# A Minibinder at the Aromatic Face of a Cold-Shock Domain

A tryptophan lies exposed on the β-sheet of the target, a cold-shock domain (CSD)-containing protein, beside a cluster of phenylalanines. A helical minibinder of 79 residues is modeled against this surface. Nothing here is measured: structures and effects on binding alike are computed predictions.

Target sequence: MASGKVNWFNNAKGFGFLRVEGYEEDIFVHYSQIEMEGYKTLKAGQLVQFEKIVEGRKGKQAERVSPATTPATDEPLAMTAQKEETA

Starting binder: SNMSPAERLAFLMRIIRLMMRYPEFAEVAREVYRMVLEAGGYPEDAPFWRATLIDRLSKKTGKSPDEIDAILERIGREQ

Co-folded model of the target and the binder:
């Protein structure tokens, strides 16, 4: 499990790019690889985790992408806010 | 699944139109078009190539990804 930050994501078209430490290029993310409950949406600056980066003739893309912070229930991210102090 | 000859022509015409209408996009458009051809031009790869085009154009021009996407949408509708 590795982590990255959303550079941009177009929710209407279902694709975008991540910035990942250790990579000079942005890493492609497609809607079909997003694992989250409810809306499969990402926002610029959002922290995510992913299973692996796949390389092929098309370039690098992230597989099985999810929010880095799992919602506890209906809580917004701010309700779980103590996490940033442990970074 | 292979792209039909008509689909390949339509895709090429969109790239050419982009290059002619937006000269500052031309270098990136040529690069991405070459990459598409080298990968075989499969229709199922289109989301990746559109995203790549947007990302590279955004970095090259300073325009936001949303602005680039809007430009591509307009060109695609104009035939």
């Amino acid at each position: 499990m590795a982590s990255g930050k959303v550079n941009w994501f177009n929710n209407a078209k279902g694709f975008g790019f991540l910035r990942v430490e250790g990579y000079e290029e942005d890493i492609f993310v497609h809607y079909s690889q997003i694992e989250m409950e409810g809306y499969k949406t990402l926002k610029a600056g959002q922290l995510v985790q992913f299973e692996k980066i796949v390389e092929g003739r098309k370039g690098k893309q992230a597989e099985r992408v999810s929010p880095a912070t799992t919602p506890a229930t209906d809580e917004p991210l701010a309700m779980t806010a103590q996490k940033e102090e442990t970074a | 699944s292979n792209m039909s000859p008509a689909e390949r022509l339509a895709f090429l015409m969109r790239i050419i139109r982009l290059m002619m209408r937006y000269p500052e996009f031309a270098e990136v458009a040529r690069e991405v078009y070459r990459m598409v051809l080298e990968a075989g031009g499969y229709p199922e790869d289109a989301p990746f190539w559109r995203a790549t085009l947007i990302d590279r154009l955004s970095k090259k021009t300073g325009k936001s990804p949303d602005e680039i996407d809007a430009i591509l949408e307009r060109i695609g509708r104009e035939q």

The tryptophan is Trp8, and its companions on the target's strands include Phe15, Phe17, Phe28 and His30. Nearby loops present Lys13, Asp26, Arg57 and Lys58. The binder lays helix 3 across the rings, with helix 4 alongside. Every mutation is made in the binder, and each trial is compared with the reference, the best design up to that point.

## Trial 1. Position 18

Leucine 18 to lysine changes a residue of helix 1 that has no lasting contact with the target. This is the mutation modeled, and it appears to enhance binding. Lys18 also stays clear of the target, and the binder's Pro47 loosens its contact with target His30, so the interface does not explain the gain. The variant becomes the reference.

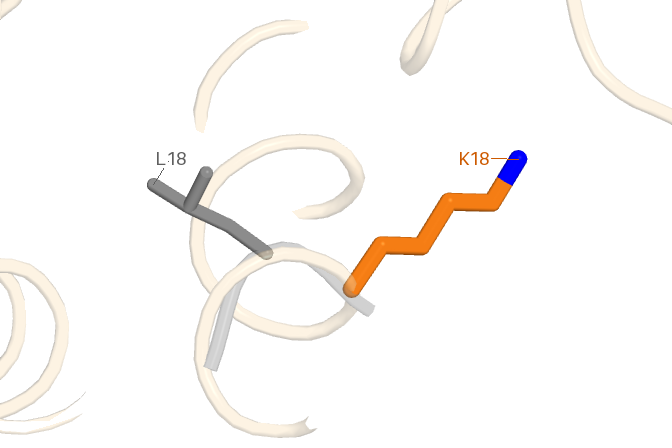
Leucine 18 to lysine, with the old side chain gray and the new one orange; target residues, blue in the close-ups, are too distant to appear here. These views use one predicted model apiece and draw its polar contacts as dashes; the text counts only contacts that most of the models share.

## Trial 2. Positions 42 and 55

Tyrosine 42 to arginine is paired with aspartate 55 to asparagine. Tyr42, in a loop, rests against target Arg57. Asp55, in helix 3, hydrogen-bonds to target Trp8 and touches Trp8 and Phe17, but sits near the similarly charged Asp26. The predicted result is that binding deteriorates, and the pair is dropped. Asn55 keeps those contacts and adds a hydrogen bond to Asp26, while Arg42 brings positive charge up to Arg57. One charge conflict is thus exchanged for another.

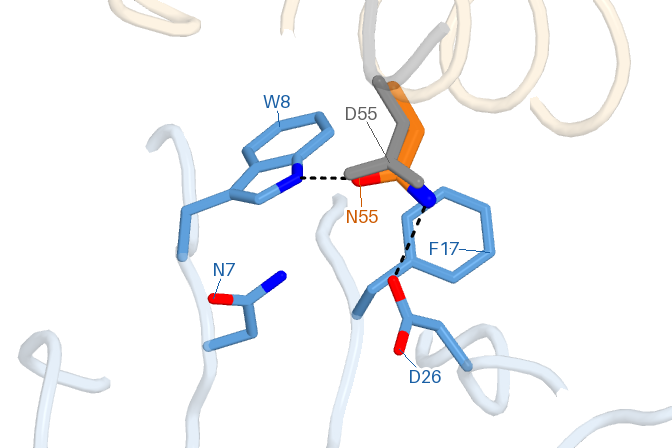
Aspartate 55 to asparagine, with target Asn7, Trp8, Phe17 and Asp26.

## Trial 3. Position 42

Tyrosine 42 to arginine now stands alone, again replacing the ring beside target Arg57. The computation gives much weaker binding, and the reference stays. Arg42 lies against Arg57, like charge to like charge, and the binder's Asp55 gains a hydrogen bond to target Asn7. Repulsion may contribute in this background. Since the loss is smaller in trial 2, Asn55 seems to help, at least alongside Arg42.

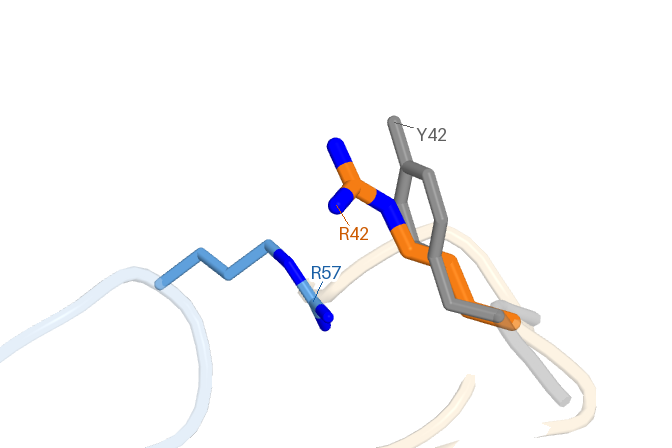
Tyrosine 42 to arginine, with target Arg57.

## Trial 4. Positions 48, 50 and 65

The mutations are phenylalanine 48 to lysine, arginine 50 to glutamine and proline 65 to alanine. In helix 3, Phe48 contacts target Phe28 and Lys58, and Arg50 contacts Phe15 and the positive Lys13. Pro65, in helix 4, meets target Trp8. With these in place, the binder is predicted to underperform the reference by far and is discarded. Lys48 keeps both neighbors and hydrogen-bonds to the Lys58 backbone, Gln50 retains only Phe15, and Ala65 still reaches Trp8. Lost ring surface may outweigh the new bond, though no mutation is isolated.

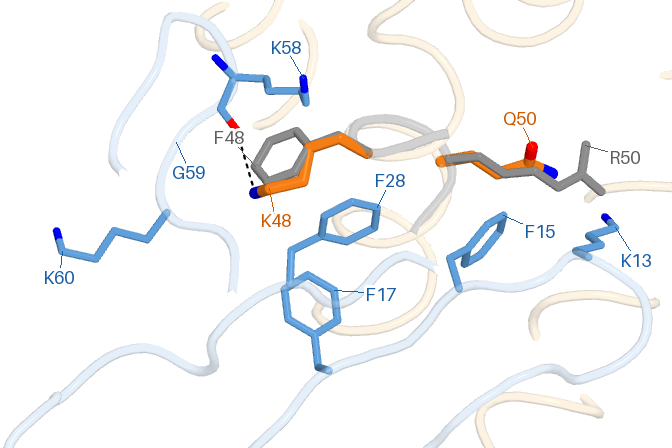
Phenylalanine 48 to lysine and arginine 50 to glutamine, with target residues including Lys13, Phe15, Phe28 and Lys58.

## Trial 5. Position 47

Proline 47 to methionine replaces a residue early in helix 3 that only grazes target Phe15, Phe28 and His30. Once it is introduced, the design is expected to become a much weaker binder, so Pro47 stays. Met47 makes fuller contact with Phe15 and His30, and the binder's Asp55 picks up target Asn7. Added contacts do not explain a loss; possibly the rigid proline helps shape the start of the helix.

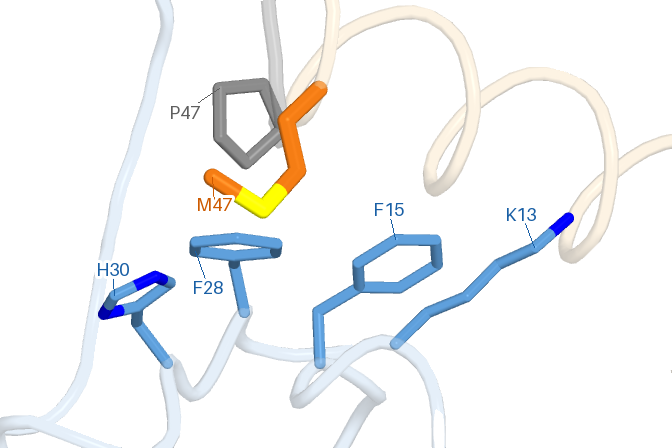
Proline 47 to methionine, with target Lys13, Phe15, Phe28 and His30.

## Trial 6. Positions 54 and 73

Isoleucine 54 to valine accompanies glutamate 73 to glycine. Ile54, in helix 3, sits against target Trp8 and Phe15, while Glu73, in helix 4, forms a salt bridge with target Lys13. Modeled together, they appear to impair binding severely, and neither is kept. The variant cannot be placed reliably on the target, so its contacts are unknown. Valine offers less nonpolar surface, and glycine removes a charge and tends to destabilize helices; either could be responsible.

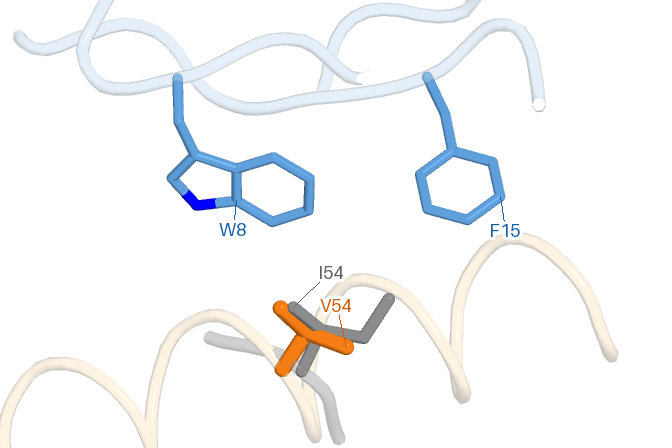
Isoleucine 54 to valine, with target Trp8 and Phe15.

## Trial 7. Position 39

Alanine 39 to tyrosine enlarges a helix 2 residue that just brushes target Arg57. The prediction is that binding deteriorates, and Ala39 remains. Tyr39 lies against both Arg57 and Lys58 of the target. Aromatic rings often pair well with such cations, so these contacts leave the loss unexplained, although the bulk may be awkward for the target's loop.

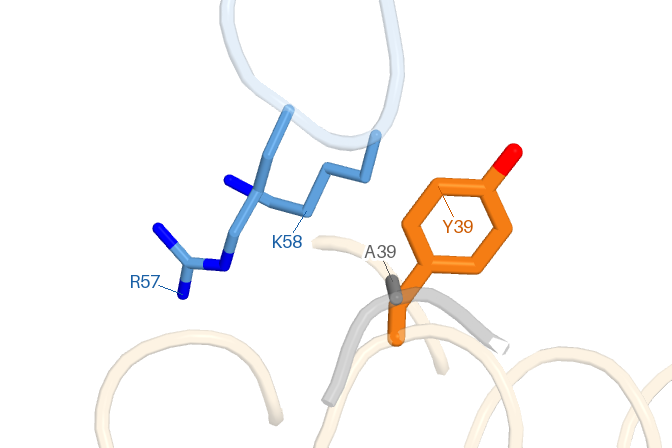
Alanine 39 to tyrosine, with target Arg57 and Lys58.

## Trial 8. Positions 44, 59 and 69

This trial combines glutamate 44 to asparagine, lysine 59 to glutamate and aspartate 69 to serine. In helix 3, Glu44 and Lys59 form salt bridges with target Arg57 and Asp26, respectively. Asp69, in helix 4, bridges to target Lys13 and hydrogen-bonds to Asn10. Far weaker binding is computed, and the reference is unchanged. No trustworthy arrangement of the complex emerges. The likely cause is lost charge complementarity around the rim, with Glu59 potentially repelling Asp26, but individual costs cannot be separated.

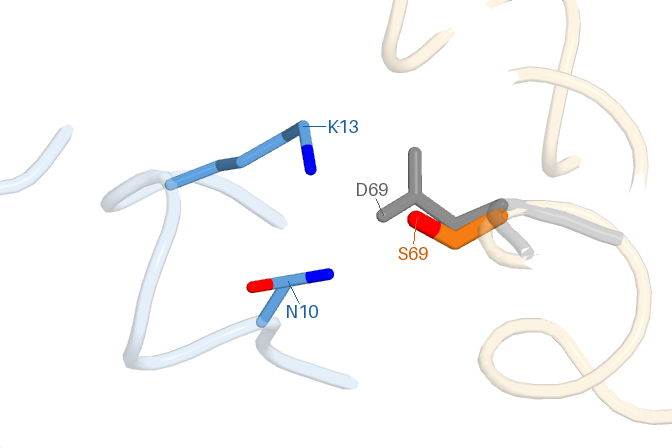
Aspartate 69 to serine, laid onto the earlier design's pose, with target Asn10 and Lys13.

## Trial 9. Positions 54 and 66

Isoleucine 54 to alanine comes with aspartate 66 to proline. Ile54 spans target Trp8 and Phe15, whereas Asp66, in helix 4, makes only glancing contact with target Asn10. So altered, the binder is predicted to fall far short of the reference and is set aside. Its position on the target is uncertain. Alanine would probably leave a gap over the rings, as valine might in trial 6, but the proline could also disturb its helix.

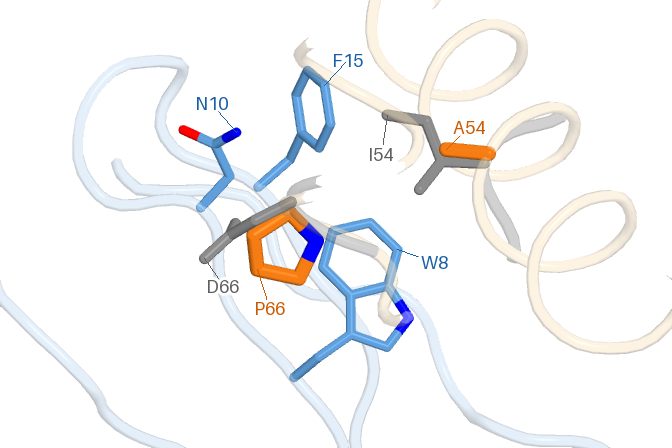
Isoleucine 54 to alanine and aspartate 66 to proline, laid onto the earlier design's pose, with target Trp8, Asn10 and Phe15.

## Trial 10. Positions 44 and 48

Glutamate 44 to alanine is joined by phenylalanine 48 to tryptophan. Glu44 pairs with the charge of target Arg57, and Phe48 lies between target Phe28 and Lys58. Once both are introduced, the model predicts a much weaker binder, which is not retained. No dependable binding mode is found. Alanine cannot form the salt bridge, and the larger indole may not fit where the phenyl ring does.

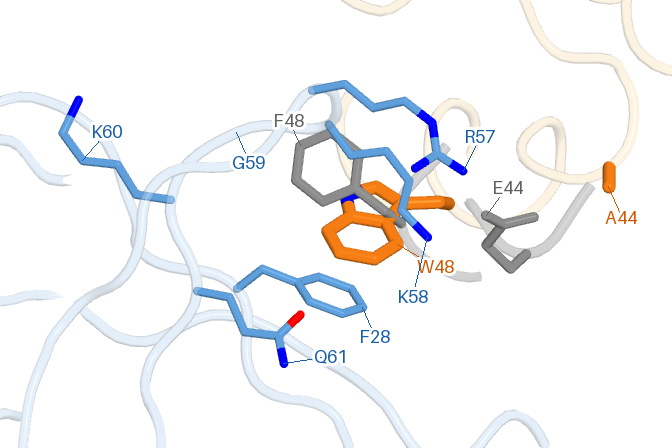
Phenylalanine 48 to tryptophan and glutamate 44 to alanine, with target Phe28 and Arg57 through Gln61.

## Trial 11. Positions 48 and 54

Phenylalanine 48 to tyrosine and isoleucine 54 to histidine alter the residues covering target Phe28 and Lys58 at one end and Trp8 and Phe15 at the other. In the model, this combination appears to impair binding greatly, and it is rejected. The docking is too uncertain to assign contacts. Both mutations add polar atoms to nonpolar positions, where shedding water without finding a hydrogen-bond partner would be costly.

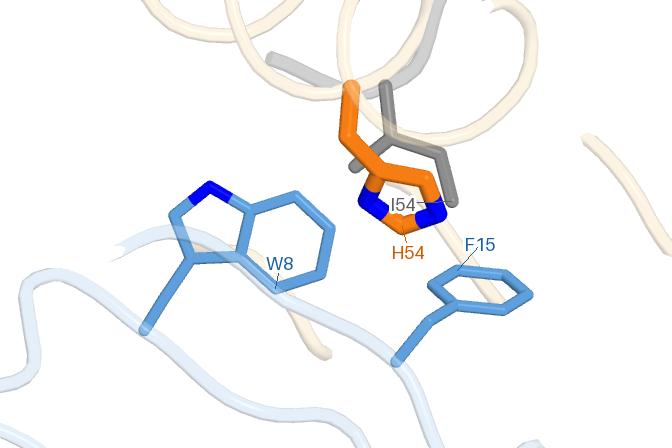
Isoleucine 54 to histidine, laid onto the earlier design's pose, with target Trp8 and Phe15.

## Trial 12. Positions 45 and 48

Aspartate 45 to tryptophan is combined with phenylalanine 48 to tryptophan. Asp45, in helix 3, forms salt bridges with target Arg57 and Lys58, and Phe48 touches Lys58 and Phe28. The forecast is that binding deteriorates sharply, so the reference holds. Again the complex has no reliable geometry. Two indoles could crowd the target's basic loop, which also loses an acidic partner. As in trial 10, the effect of Trp48 is entangled with the removal of a negative charge.

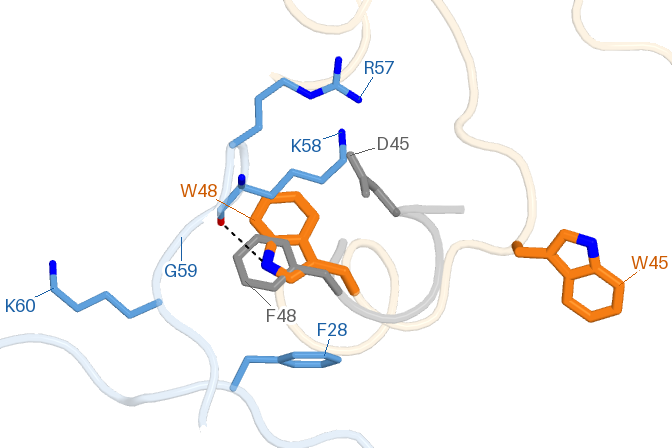
Phenylalanine 48 to tryptophan and aspartate 45 to tryptophan, with target Phe28 and Arg57 through Lys60.

## Trial 13. Positions 8 and 55

Arginine 8 to glutamate is paired with aspartate 55 to asparagine. The binder's Arg8, in helix 1, has no persistent target contact; Asp55 hydrogen-bonds to target Trp8 and lies against Trp8 and Phe17, close to Asp26. Tighter binding is computed, and this variant becomes the reference. Glu8 remains off the interface, while Asn55 touches Phe17 and hydrogen-bonds to both Trp8 and Asp26. An amide can donate as well as accept hydrogen bonds, plausibly turning a repulsion into an attraction. That agrees with trials 2 and 3, though Glu8 may share the credit.

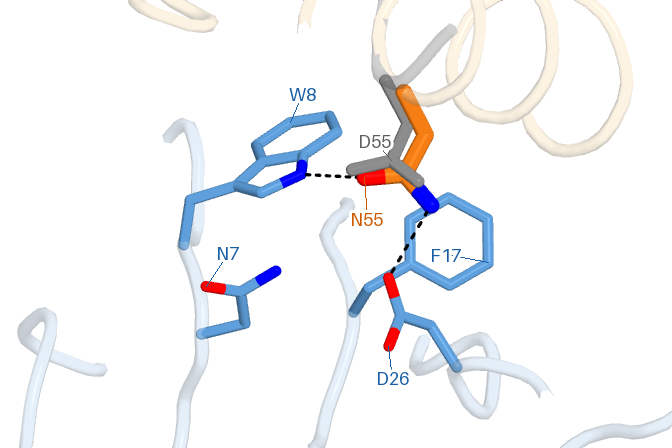
Aspartate 55 to asparagine, with target Asn7, Trp8, Phe17 and Asp26.

## Trial 14. Positions 19, 22 and 42

The mutations are methionine 19 to alanine, tyrosine 22 to glutamate and tyrosine 42 to arginine. Met19, in helix 1, and Tyr22, in a loop, do not steadily engage the target; Tyr42 leans on target Arg57. With these in place, the binder is predicted to outperform the reference and replaces it. Ala19 and Glu22 make no stable contacts, and Arg42 faces the like charge of Arg57 just as in trials 2 and 3. The contacts therefore do not explain the reversal. The binder's added negative charge, at Glu8 and Glu22, may make Arg42 tolerable, but Arg42 itself is not shown to help.

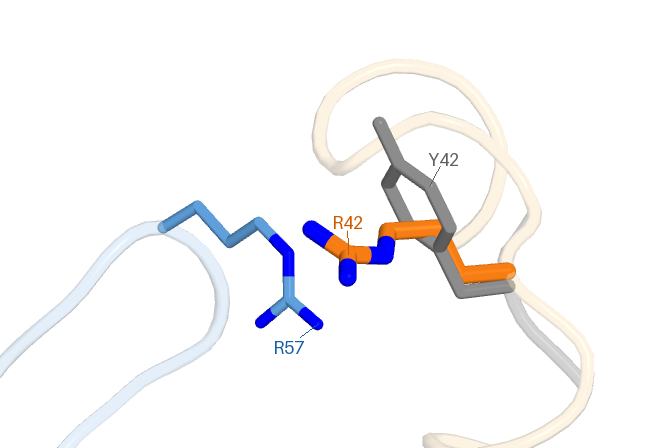
Tyrosine 42 to arginine, with target Arg57.

## Trial 15. Positions 50, 55 and 73

Arginine 50 to lysine, asparagine 55 to serine and glutamate 73 to serine are made together. Arg50 covers target Phe15 near Lys13, Asn55 hydrogen-bonds to target Trp8 and Asp26, and Glu73 bridges to Lys13. Once they are introduced, a far weaker binder is expected, and all are dropped. The model cannot settle on a placement. Ser55 may be too short to reach both partners, while Lys50 would keep a positive charge near Lys13 without Glu73 to offset it.

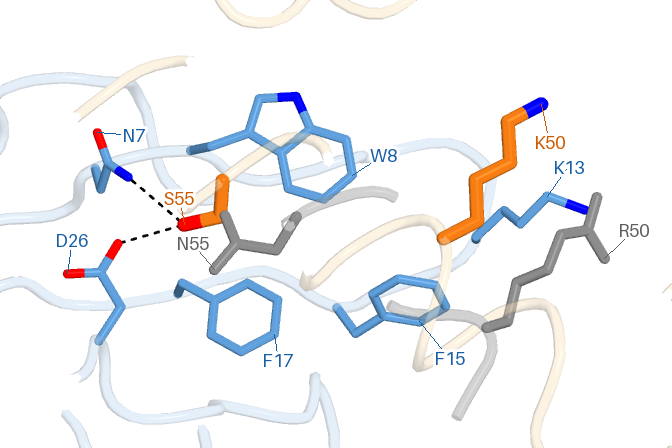
Asparagine 55 to serine and arginine 50 to lysine, with target Asn7, Trp8, Lys13, Phe15, Phe17 and Asp26.

## Trial 16. Positions 39, 42 and 48

This trial makes alanine 39 to isoleucine, arginine 42 to methionine and phenylalanine 48 to isoleucine. In the reference, Ala39 touches target Lys58, Arg42 touches Arg57, and Phe48 touches Phe28, Lys58 and Gly59. As modeled, the set appears to impair binding heavily and is not adopted. Ile39 adds a backbone hydrogen bond to Lys58, Met42 loses hold of the target, and Ile48 exchanges Gly59 for Gln61. The binder's Asp45 also loses its salt bridges to Arg57 and Lys58, suggesting a poorer fit along this loop, with no single mutation identifiable as the cause.

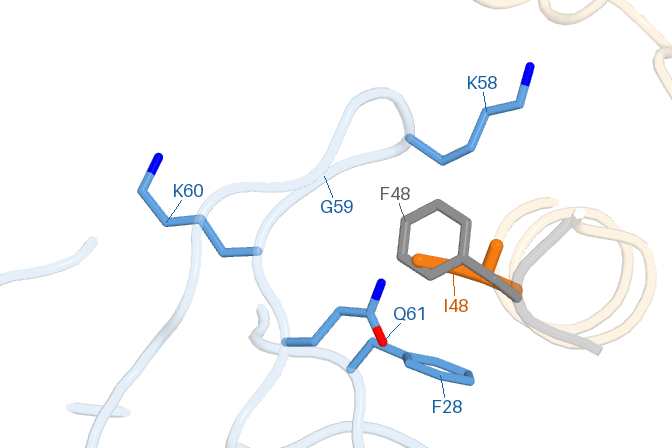
Phenylalanine 48 to isoleucine, with target Phe28 and Lys58 through Gln61.

## Trial 17. Position 52

Threonine 52 to glycine removes a helix 3 side chain that only skims target Phe17. Binding is predicted to deteriorate, and Thr52 is kept. Gly52 has the same marginal contact, so the interface offers no explanation. Glycine's flexibility may instead loosen the helix that carries the central binding residues.

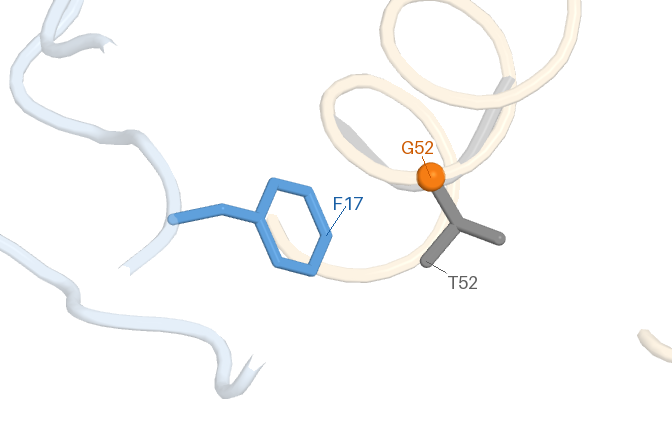
Threonine 52 to glycine, with target Phe17.

## Trial 18. Positions 51, 59 and 65

The mutations are alanine 51 to aspartate, lysine 59 to arginine and proline 65 to tyrosine. Ala51, in helix 3, nestles among target Phe15, Phe17 and Phe28; Lys59 bridges to target Asp26, and Pro65 rests on Trp8. The computed binding is much weaker, and the reference stands. No credible complex is obtained. Burying a carboxylate among phenyl rings is the most plausible cause, although a bulky Tyr65 or the change to Arg59 could contribute.

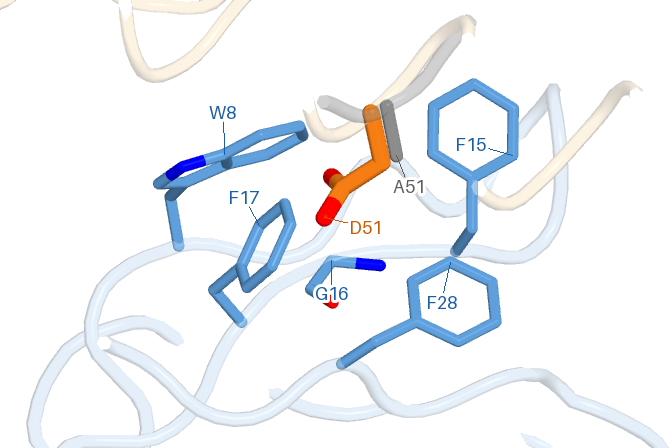
Alanine 51 to aspartate, laid onto the earlier design's pose, with target Trp8, Phe15, Gly16, Phe17 and Phe28.

## The resulting design

The best design is that of trial 14, which carries Glu8, Lys18, Ala19, Glu22, Arg42 and Asn55. It is predicted to bind far better than the starting binder, and its interface is modeled with confidence.

Final binder: SNMSPAEELAFLMRIIRKAMREPEFAEVAREVYRMVLEAGGRPEDAPFWRATLINRLSKKTGKSPDEIDAILERIGREQ

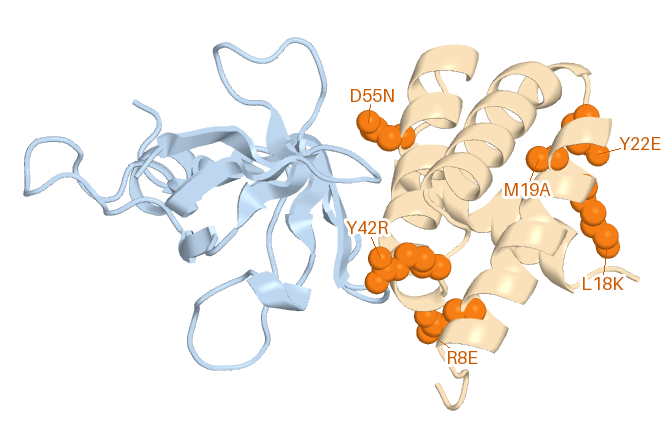
The whole final complex, with the target pale blue, the binder pale orange and the side chains that differ from the start as orange spheres.

## What the target asks of a binder

The predictions favor a close nonpolar fit from helix 3: a small Ala51 among the target's phenylalanines, Ile54 over Trp8 and Phe15, and Phe48 between Phe28 and the Lys58 loop. The binder's Pro47, Arg50 and Pro65 add cover on target His30, Phe15 and Trp8, respectively. At binder position 55, they favor a neutral amide that can hydrogen-bond to both Trp8 and Asp26.

Around the rim they favor complementary charges, with the binder's Asp45 facing Arg57 and Lys58, Lys59 facing Asp26, and Asp69 and Glu73 facing Lys13. Most of these preferences, in core and rim alike, are inferred from combined mutations. Arginine at binder position 42 depends on its background, and mutations away from the interface can matter, as Lys18 shows.

The predictions discourage charge or polarity in the nonpolar core, reshaping Phe48 or Ile54, stripping the rim of its salt bridges, and placing glycine within helix 3. They also discourage extra bulk at binder positions 39 and 47, where more contact comes with weaker computed binding.